# Editing a nanobody against a Bacteroidales virulence protein

Target, a virulence protein from Bacteroidales: MSRGIITISETDAVTMPTAPVWMMQFEIADLFGVFSCNVRKAIRAIYKNNELNEADTMRYIRQPDGISYDVYNLELVIAIAFRICSKESALFRRFIINEISTTKRETPVTLFVSCGRSNNRWYS

Starting nanobody, numbered sequentially along its chain: ELQLVESGGGLVQAGGSLTVSCAASGRTISTYYMAWSRQAPGKERELVAGISPGGHTRYADTVKGRFTISRDNAKNTLYLQMNSLKPEDTAMYYCAAFDQSRRYDSDNIDYWGQGTQVTVSG

Folding the sequences together gives this model.
Amino acid sequence: MSRGIITISETDAVTMPTAPVWMMQFEIADLFGVFSCNVRKAIRAIYKNNELNEADTMRYIRQPDGISYDVYNLELVIAIAFRICSKESALFRRFIINEISTTKRETPVTLFVSCGRSNNRWYS
Amino acid sequence: ELQLVESGGGLVQAGGSLTVSCAASGRTISTYYMAWSRQAPGKERELVAGISPGGHTRYADTVKGRFTISRDNAKNTLYLQMNSLKPEDTAMYYCAAFDQSRRYDSDNIDYWGQGTQVTVSG
């Protein structure tokens, strides 16, 4: 199975894969520069609090060694990034925010639907 | 069942070097997130170094630049090279293995050795 794995280079550059993101616990730990137990604790908290749905964010994959591993999608990796205090998690959060902010603007119709409600709720 | 046995501890003078080893048996360590932890008298156990199955390493700030974790999968052995040792490094050093092959919430079993004493004098 071809899996997208996010990395951060020694020059602090975030590399997003072209394949859909599906990362193992230790790959996420490597990404964020923390111990694997920190990642596992975050995953347990996210699912116990119903912040994300397992069915939508996790799969099993079988590796060539014959062992199956949990893999987690981009949404879960982002959620973990906000629970981890590290240089790498901060770089990743900043990168994601920049990607969202610089996404090519779509047609005004979409924006009017979003803006057409006189409801500016920063608290929600 | 994975068993971990530490060795190589001893008495060393401040500024000296020491390598501790962790021989693993029963299972291979290649798919485990391996770590060294330490516990000084009266203190809580703290993780000091870790190495992922992919080979990426992580260190506590108190040992970064002085300690090097490595593993030899062919010998099924984990190492911690400790350089520029200080009296505050005096502790019982434990090898740990964190199973990465199981679900995040099920019977992922952590394995710990019985420890090897490192004493830094001077």

Every structure and binding outcome here is a model's prediction, and none is measured experimentally.

## Round 1: N108→T

Problem: The binder's N108, in CDR3, rests against target R40. How does threonine compare?

Solution: Predicted affinity falls, so the starting design remains the current lead. Threonine replaces the amide with a branched, hydroxyl-bearing side chain, but the variant cannot be placed reliably, so no contacts explain the loss.

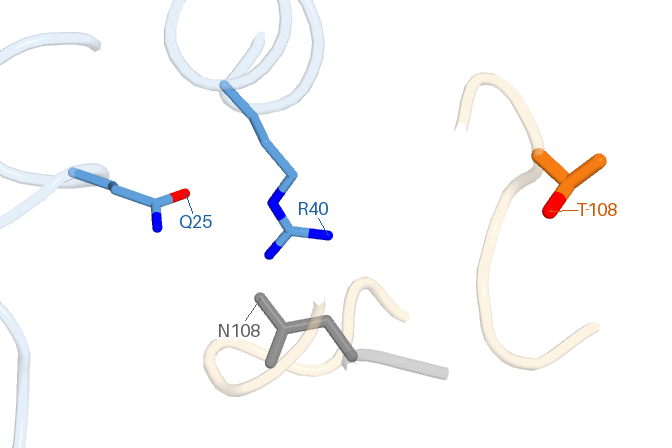
N108→T laid onto the earlier pose near target Q25 and R40, with the old side chain gray, the new one orange and target residues blue. Here and below, any dashes link polar atoms that lie close in one sampled model; a bond that most other predictions lack is treated as absent in the text.

## Round 2: Y33→H, G54→T, N108→Q

Problem: What follows from one edit in each of the binder's CDRs?

Solution: The set is computed to be unfavorable and is dropped. In the current lead, Y33 lies against target F35 and S36, G54 grazes target F26, and N108 meets target R40. The variant's pose is uncertain, and no single edit can be blamed.

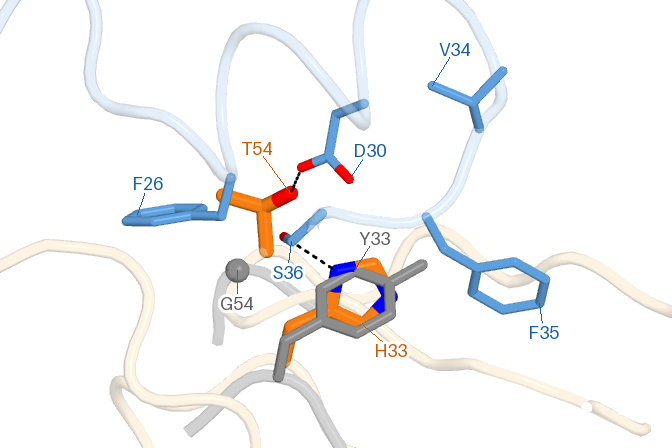
Y33→H and G54→T with target F26, D30, F35 and S36.

## Round 3: G54→R, Q100→D, N108→Y

Problem: CDR2 gains a positive charge, while CDR3 gains an acid and an aromatic ring. How does the design fare?

Solution: Predicted affinity rises sharply, and this variant becomes the current lead. Where glycine hardly reaches target F26, R54 lies against it and forms a salt bridge with target E27, despite the like charge of target R3 nearby. D100 keeps glutamine's hydrogen bond to target S36, meets Q25 and pairs with R40. Y108 retains the contact with target R40 and adds hydrogen bonds to Q25, D70 and Y72.

Elsewhere, binder R102 engages target S68 and D70, while binder R103 and Y104 lose some contacts. Complementary charges plausibly help, but the edits share the credit.

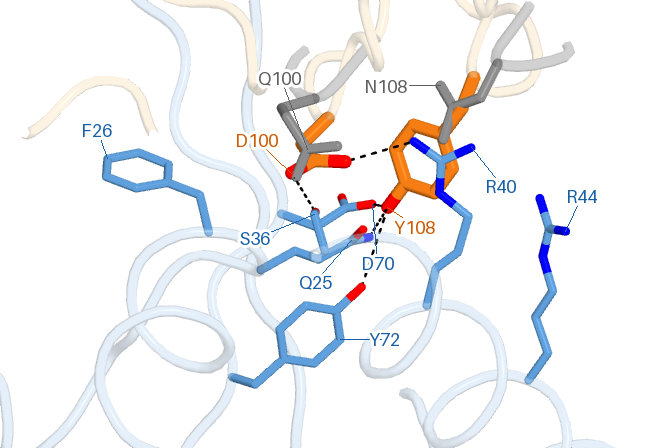
Q100→D and N108→Y with target Q25, S36, R40, D70 and Y72.

## Round 4: D100→Q, R103→K, Y108→N

Problem: What if two CDR3 positions revert to amides while a third takes lysine?

Solution: The edits are predicted to destabilize the complex greatly, and the current lead stands. Q100 still bonds to target S36 but lacks the salt bridge to R40. N108 gives up tyrosine's hydrogen bonds, and K103 loses arginine's faint touch on target I67. Binder S101 and R102 also loosen from the target strand at S68 and Y69. The costs cannot be separated here.

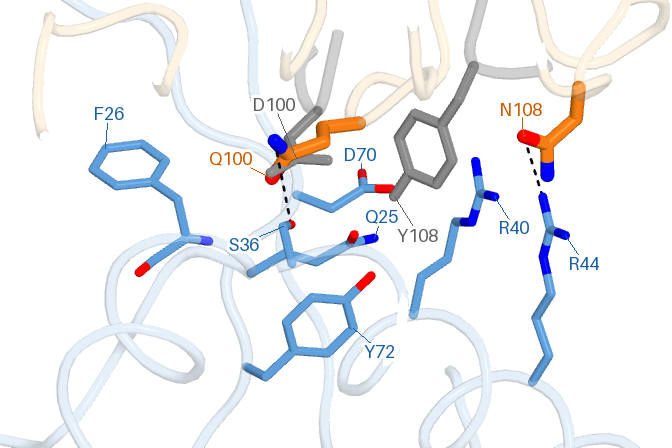
D100→Q and Y108→N with target Q25, S36, R40 and D70.

## Round 5: T31→L

Problem: Does a larger, hydrophobic side chain in CDR1 matter?

Solution: Predicted affinity is essentially unchanged, so T31 stays. Threonine skims target Y69 and leucine skims target I67, suggesting that neither is buried enough to count for much.

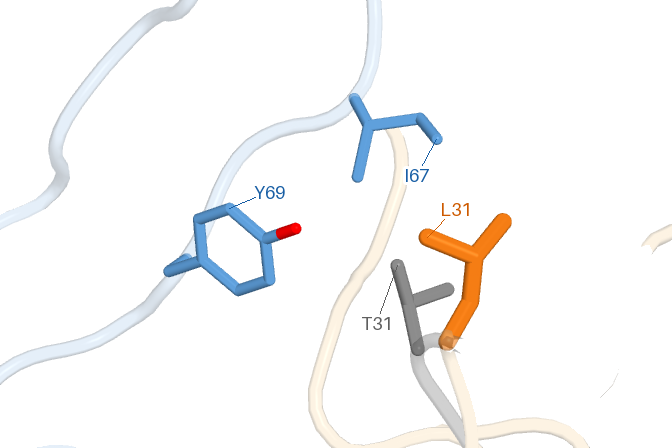
T31→L with target I67 and Y69.

## Round 6: P53→L, D100→Q, D110→Y

Problem: CDR2 trades proline for leucine, and two CDR3 acids become neutral. What results?

Solution: The variant is a far poorer predicted binder and is set aside. In the current lead, P53 sits against target F26, and both aspartates pair with target R40. Removing those charges may hurt, but there is no dependable pose to check this against.

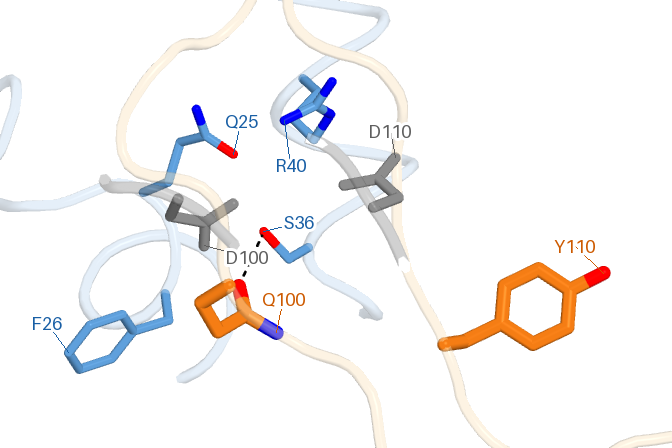
D100→Q and D110→Y with target Q25, S36 and R40.

## Round 7: R54→H, D100→H, R102→L

Problem: How do histidines and a leucine serve at three charged positions in CDR2 and CDR3?

Solution: Predicted affinity falls steeply, leaving the current lead in place. H54 still touches target F26 and E27, H100 now rests on target F26, and L102 only brushes the target. The salt bridges from these positions to target E27, R40 and D70 vanish, and the pose shifts. Lost charge pairing is a likely shared cause.

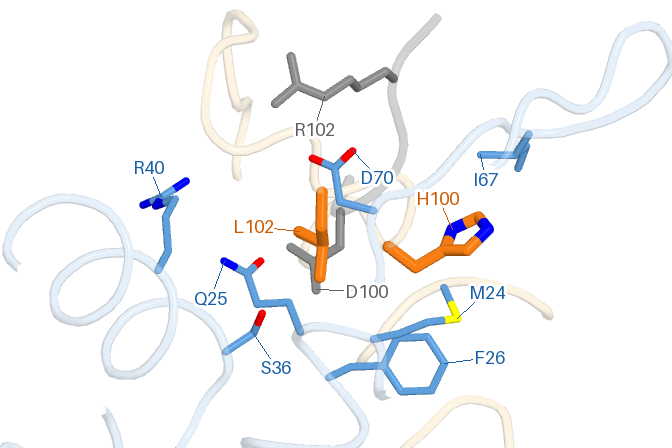
D100→H and R102→L with target Q25, F26, R40 and D70.

## Round 8: G50→F

Problem: The binder's G50, in CDR2, just reaches target F35. What does a phenyl ring do here?

Solution: It is computed to be highly unfavorable, so glycine stays. No trustworthy pose emerges. With binder Y33 and L47 already against target F35, there may be no room for another ring.

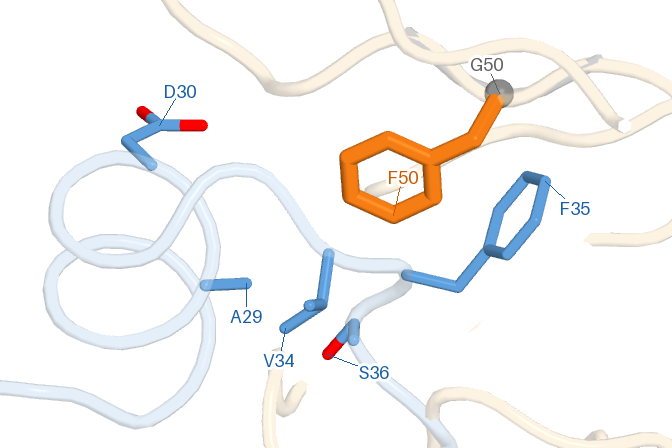
G50→F laid onto the earlier pose, with target D30, V34, F35 and S36.

## Round 9: P53→Y

Problem: Is tyrosine or proline the better CDR2 partner for target F26?

Solution: Tyrosine is far inferior by the score, and P53 is kept. Y53 still contacts target F26 and also reaches Y69. Although other contacts form too, binder Y33 leaves target F35, binder S52 loses its hydrogen bond to target D30, and binder R54 no longer lies along target E27. The larger ring seems to unseat its neighbors.

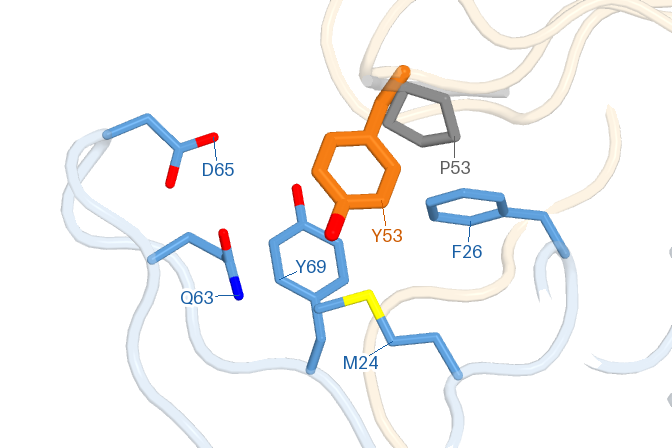
P53→Y, with the old binder laid onto the new pose, near target M24, F26 and Y69.

## Round 10: R54→T

Problem: What happens when this CDR2 arginine becomes a short, neutral residue?

Solution: The edit is predicted to destabilize the complex, so R54 remains. T54 keeps the contact with target F26 and hydrogen-bonds to D30, but the salt bridge to target E27 is gone. That pairing apparently outweighs any repulsion from target R3.

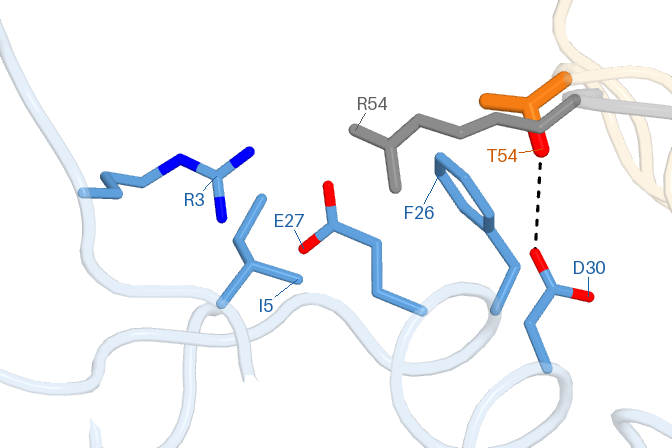
R54→T with target R3, F26, E27 and D30.

## Round 11: R58→N

Problem: The binder's R58, in CDR2, lies along the target loop G33, V34 and F35. How does asparagine fare?

Solution: Predicted affinity rises, and N58 joins the current lead. Both residues cover that loop and hydrogen-bond to the backbone of target G33, while binder S52 now also meets target F26. A shorter side chain may be cheaper to hold still, but the contacts offer little explanation.

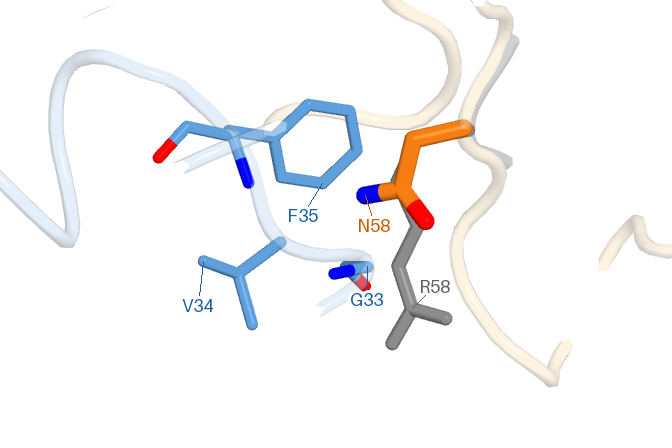
R58→N with target G33, V34 and F35.

## Round 12: S52→V, S101→L, Y108→K

Problem: Serines in CDR2 and CDR3 turn hydrophobic, and position 108 turns positive. What is the effect?

Solution: The combination is computed to be strongly unfavorable and is discarded. Valine cannot reproduce S52's hydrogen bond to target D30, leucine adds bulk where S101 meets target Y69, and lysine could repel target R40, which Y108 touches. These remain guesses, since the variant has no reliable placement.

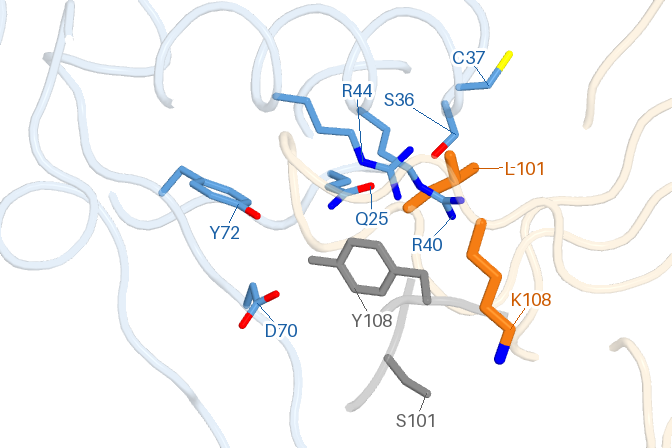
Y108→K and S101→L laid onto the earlier pose, with target Q25, R40 and D70.

## Round 13: Y108→N

Problem: The binder's Y108 hydrogen-bonds to target Q25 and D70 and leans on R40. What does asparagine alone do at this CDR3 position?

Solution: It is predicted to stabilize the complex, and the variant becomes the current lead. N108 makes no lasting target contact, and binder N58 and R102 lose hydrogen bonds to the target backbone. However, binder R103 regains a salt bridge with target E54, while binder Y104 and T31 settle against target I43 and I67, respectively.

The gain may come from this resettling. It also suggests that the edits accompanying position 108 drive rounds 3 and 4.

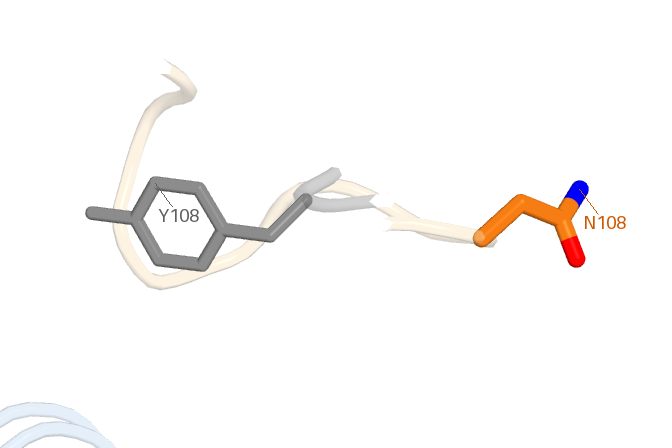
Y108→N, with the old binder laid onto the new pose and no target residue close enough to draw.

## Round 14: N58→S

Problem: How does a still shorter polar residue perform at this CDR2 position?

Solution: It is about level by the score, so N58 stays. Serine keeps the contact with target F35 but not G33 or V34. A new hydrogen bond from binder H56 to the backbone of target D30 may compensate.

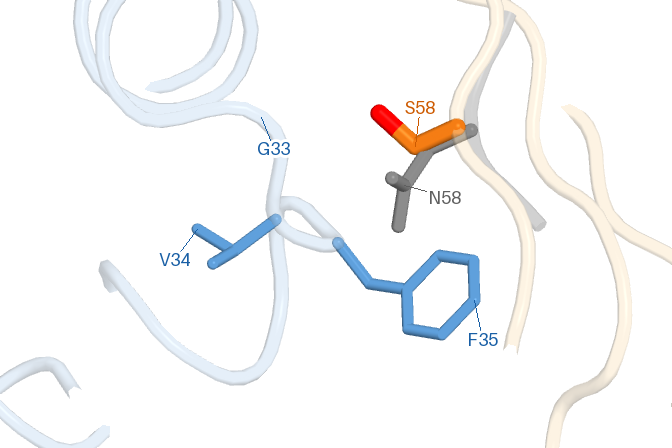
N58→S with target G33, V34 and F35.

## Round 15: P53→N, Y104→I, S106→R

Problem: What comes of an amide in CDR2 together with isoleucine and arginine in CDR3?

Solution: This is a much poorer predicted binder, and the current lead holds. N53 loses target F26. Where Y104 spans target I43, R44, Y47, E54 and M58, isoleucine touches only I43. R106 lacks serine's backbone hydrogen bond to target R44, and binder R103 parts from target E54. Any of these losses could contribute.

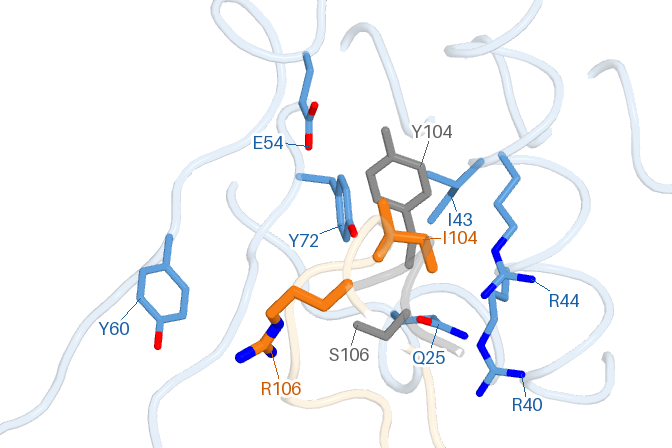
Y104→I and S106→R with target R40, I43, R44 and E54.

## Round 16: H56→R

Problem: The binder's H56, in CDR2, touches target D30. Does arginine make a difference?

Solution: The edit is computed to be roughly neutral, and H56 is retained. Arginine rests against target D30 as histidine does, without forming a salt bridge, which may be why its charge adds nothing.

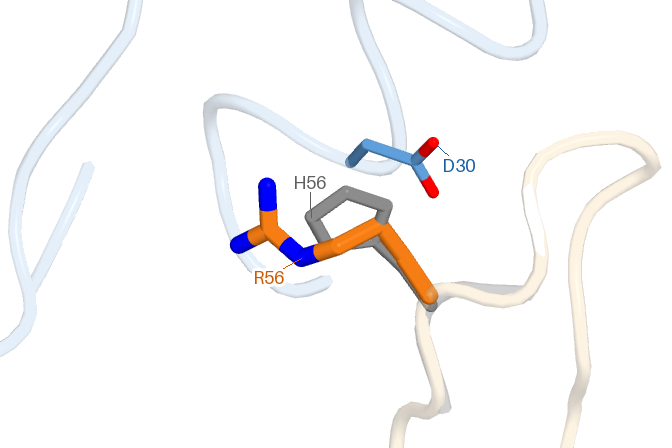
H56→R with target D30.

## Round 17: R54→K, D100→F, I109→E

Problem: CDR2 swaps one base for another, while CDR3 takes a ring at 100 and an acid at 109. How does this compare?

Solution: Predicted affinity falls a long way, so none is kept. K54 preserves the salt bridge to target E27. F100 lies against target Q25, S36, C37 and R40 without aspartate's hydrogen bonds, and E109 loses isoleucine's contact with target R40. The CDR3 edits look the likelier causes, though neither is isolated.

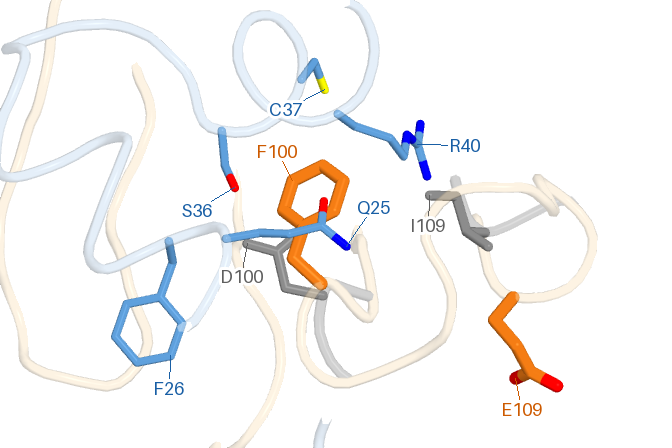
D100→F and I109→E with target Q25, S36, C37 and R40.

## Round 18: Y104→V

Problem: What happens when valine alone replaces this CDR3 tyrosine?

Solution: Predicted affinity holds about steady, and Y104 stays. Valine gives up target Y47, E54 and M58 but keeps I43 and R44 and adds R40. Binder R103 gains a salt bridge with target D70, and binder S106 a backbone hydrogen bond to target R40, perhaps offsetting the missing ring.

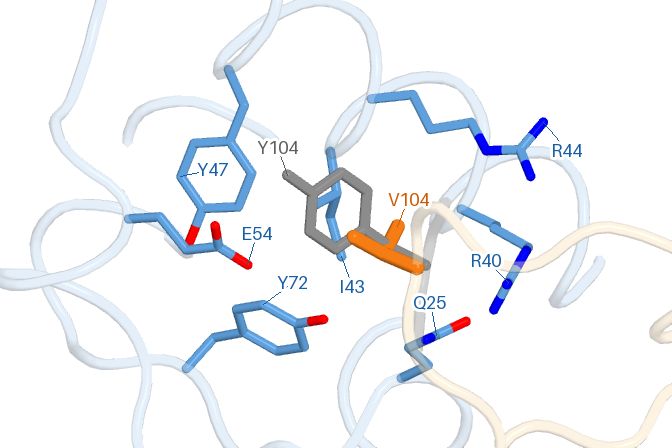
Y104→V with target R40, I43, R44, Y47 and E54.

## The resulting design: G54→R, R58→N, Q100→D

The best design overall comes from round 13 and is a far better predicted binder than the start, with a confidently modelled interface.

Final nanobody: ELQLVESGGGLVQAGGSLTVSCAASGRTISTYYMAWSRQAPGKERELVAGISPRGHTNYADTVKGRFTISRDNAKNTLYLQMNSLKPEDTAMYYCAAFDDSRRYDSDNIDYWGQGTQVTVSG

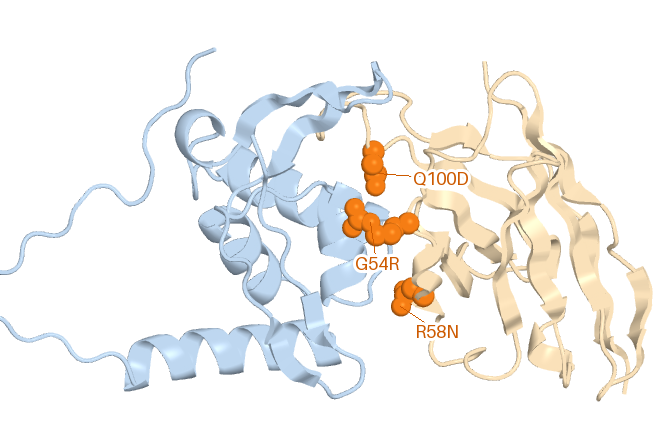
The whole final complex, with the target pale blue, the binder pale orange and side chains that differ from the start as orange spheres.

## What this target wants

In the binder's CDR2, the predictions favor arginine at 54 to pair with target E27, proline at 53 against target F26, and glycine at 50. Aromatic rings at 50 or 53 are best avoided. Binder S52 supplies a hydrogen bond to target D30, while binder Y33, L47 and a short polar residue at 58 gather around target F35.

In CDR3, the predictions favor aspartate at 100, hydrogen-bonded to target Q25, S36 and the F26 backbone. Every variant that replaces it fares much worse, although always alongside other edits. At binder position 108, asparagine is preferred to threonine or tyrosine, despite tyrosine's richer contacts. Either tyrosine or valine at 104 can cover target I43 and R44, and the swaps tried at binder 31 and 56 change little. Overall, the predictions favor keeping charge pairs and polar contacts intact over adding bulk.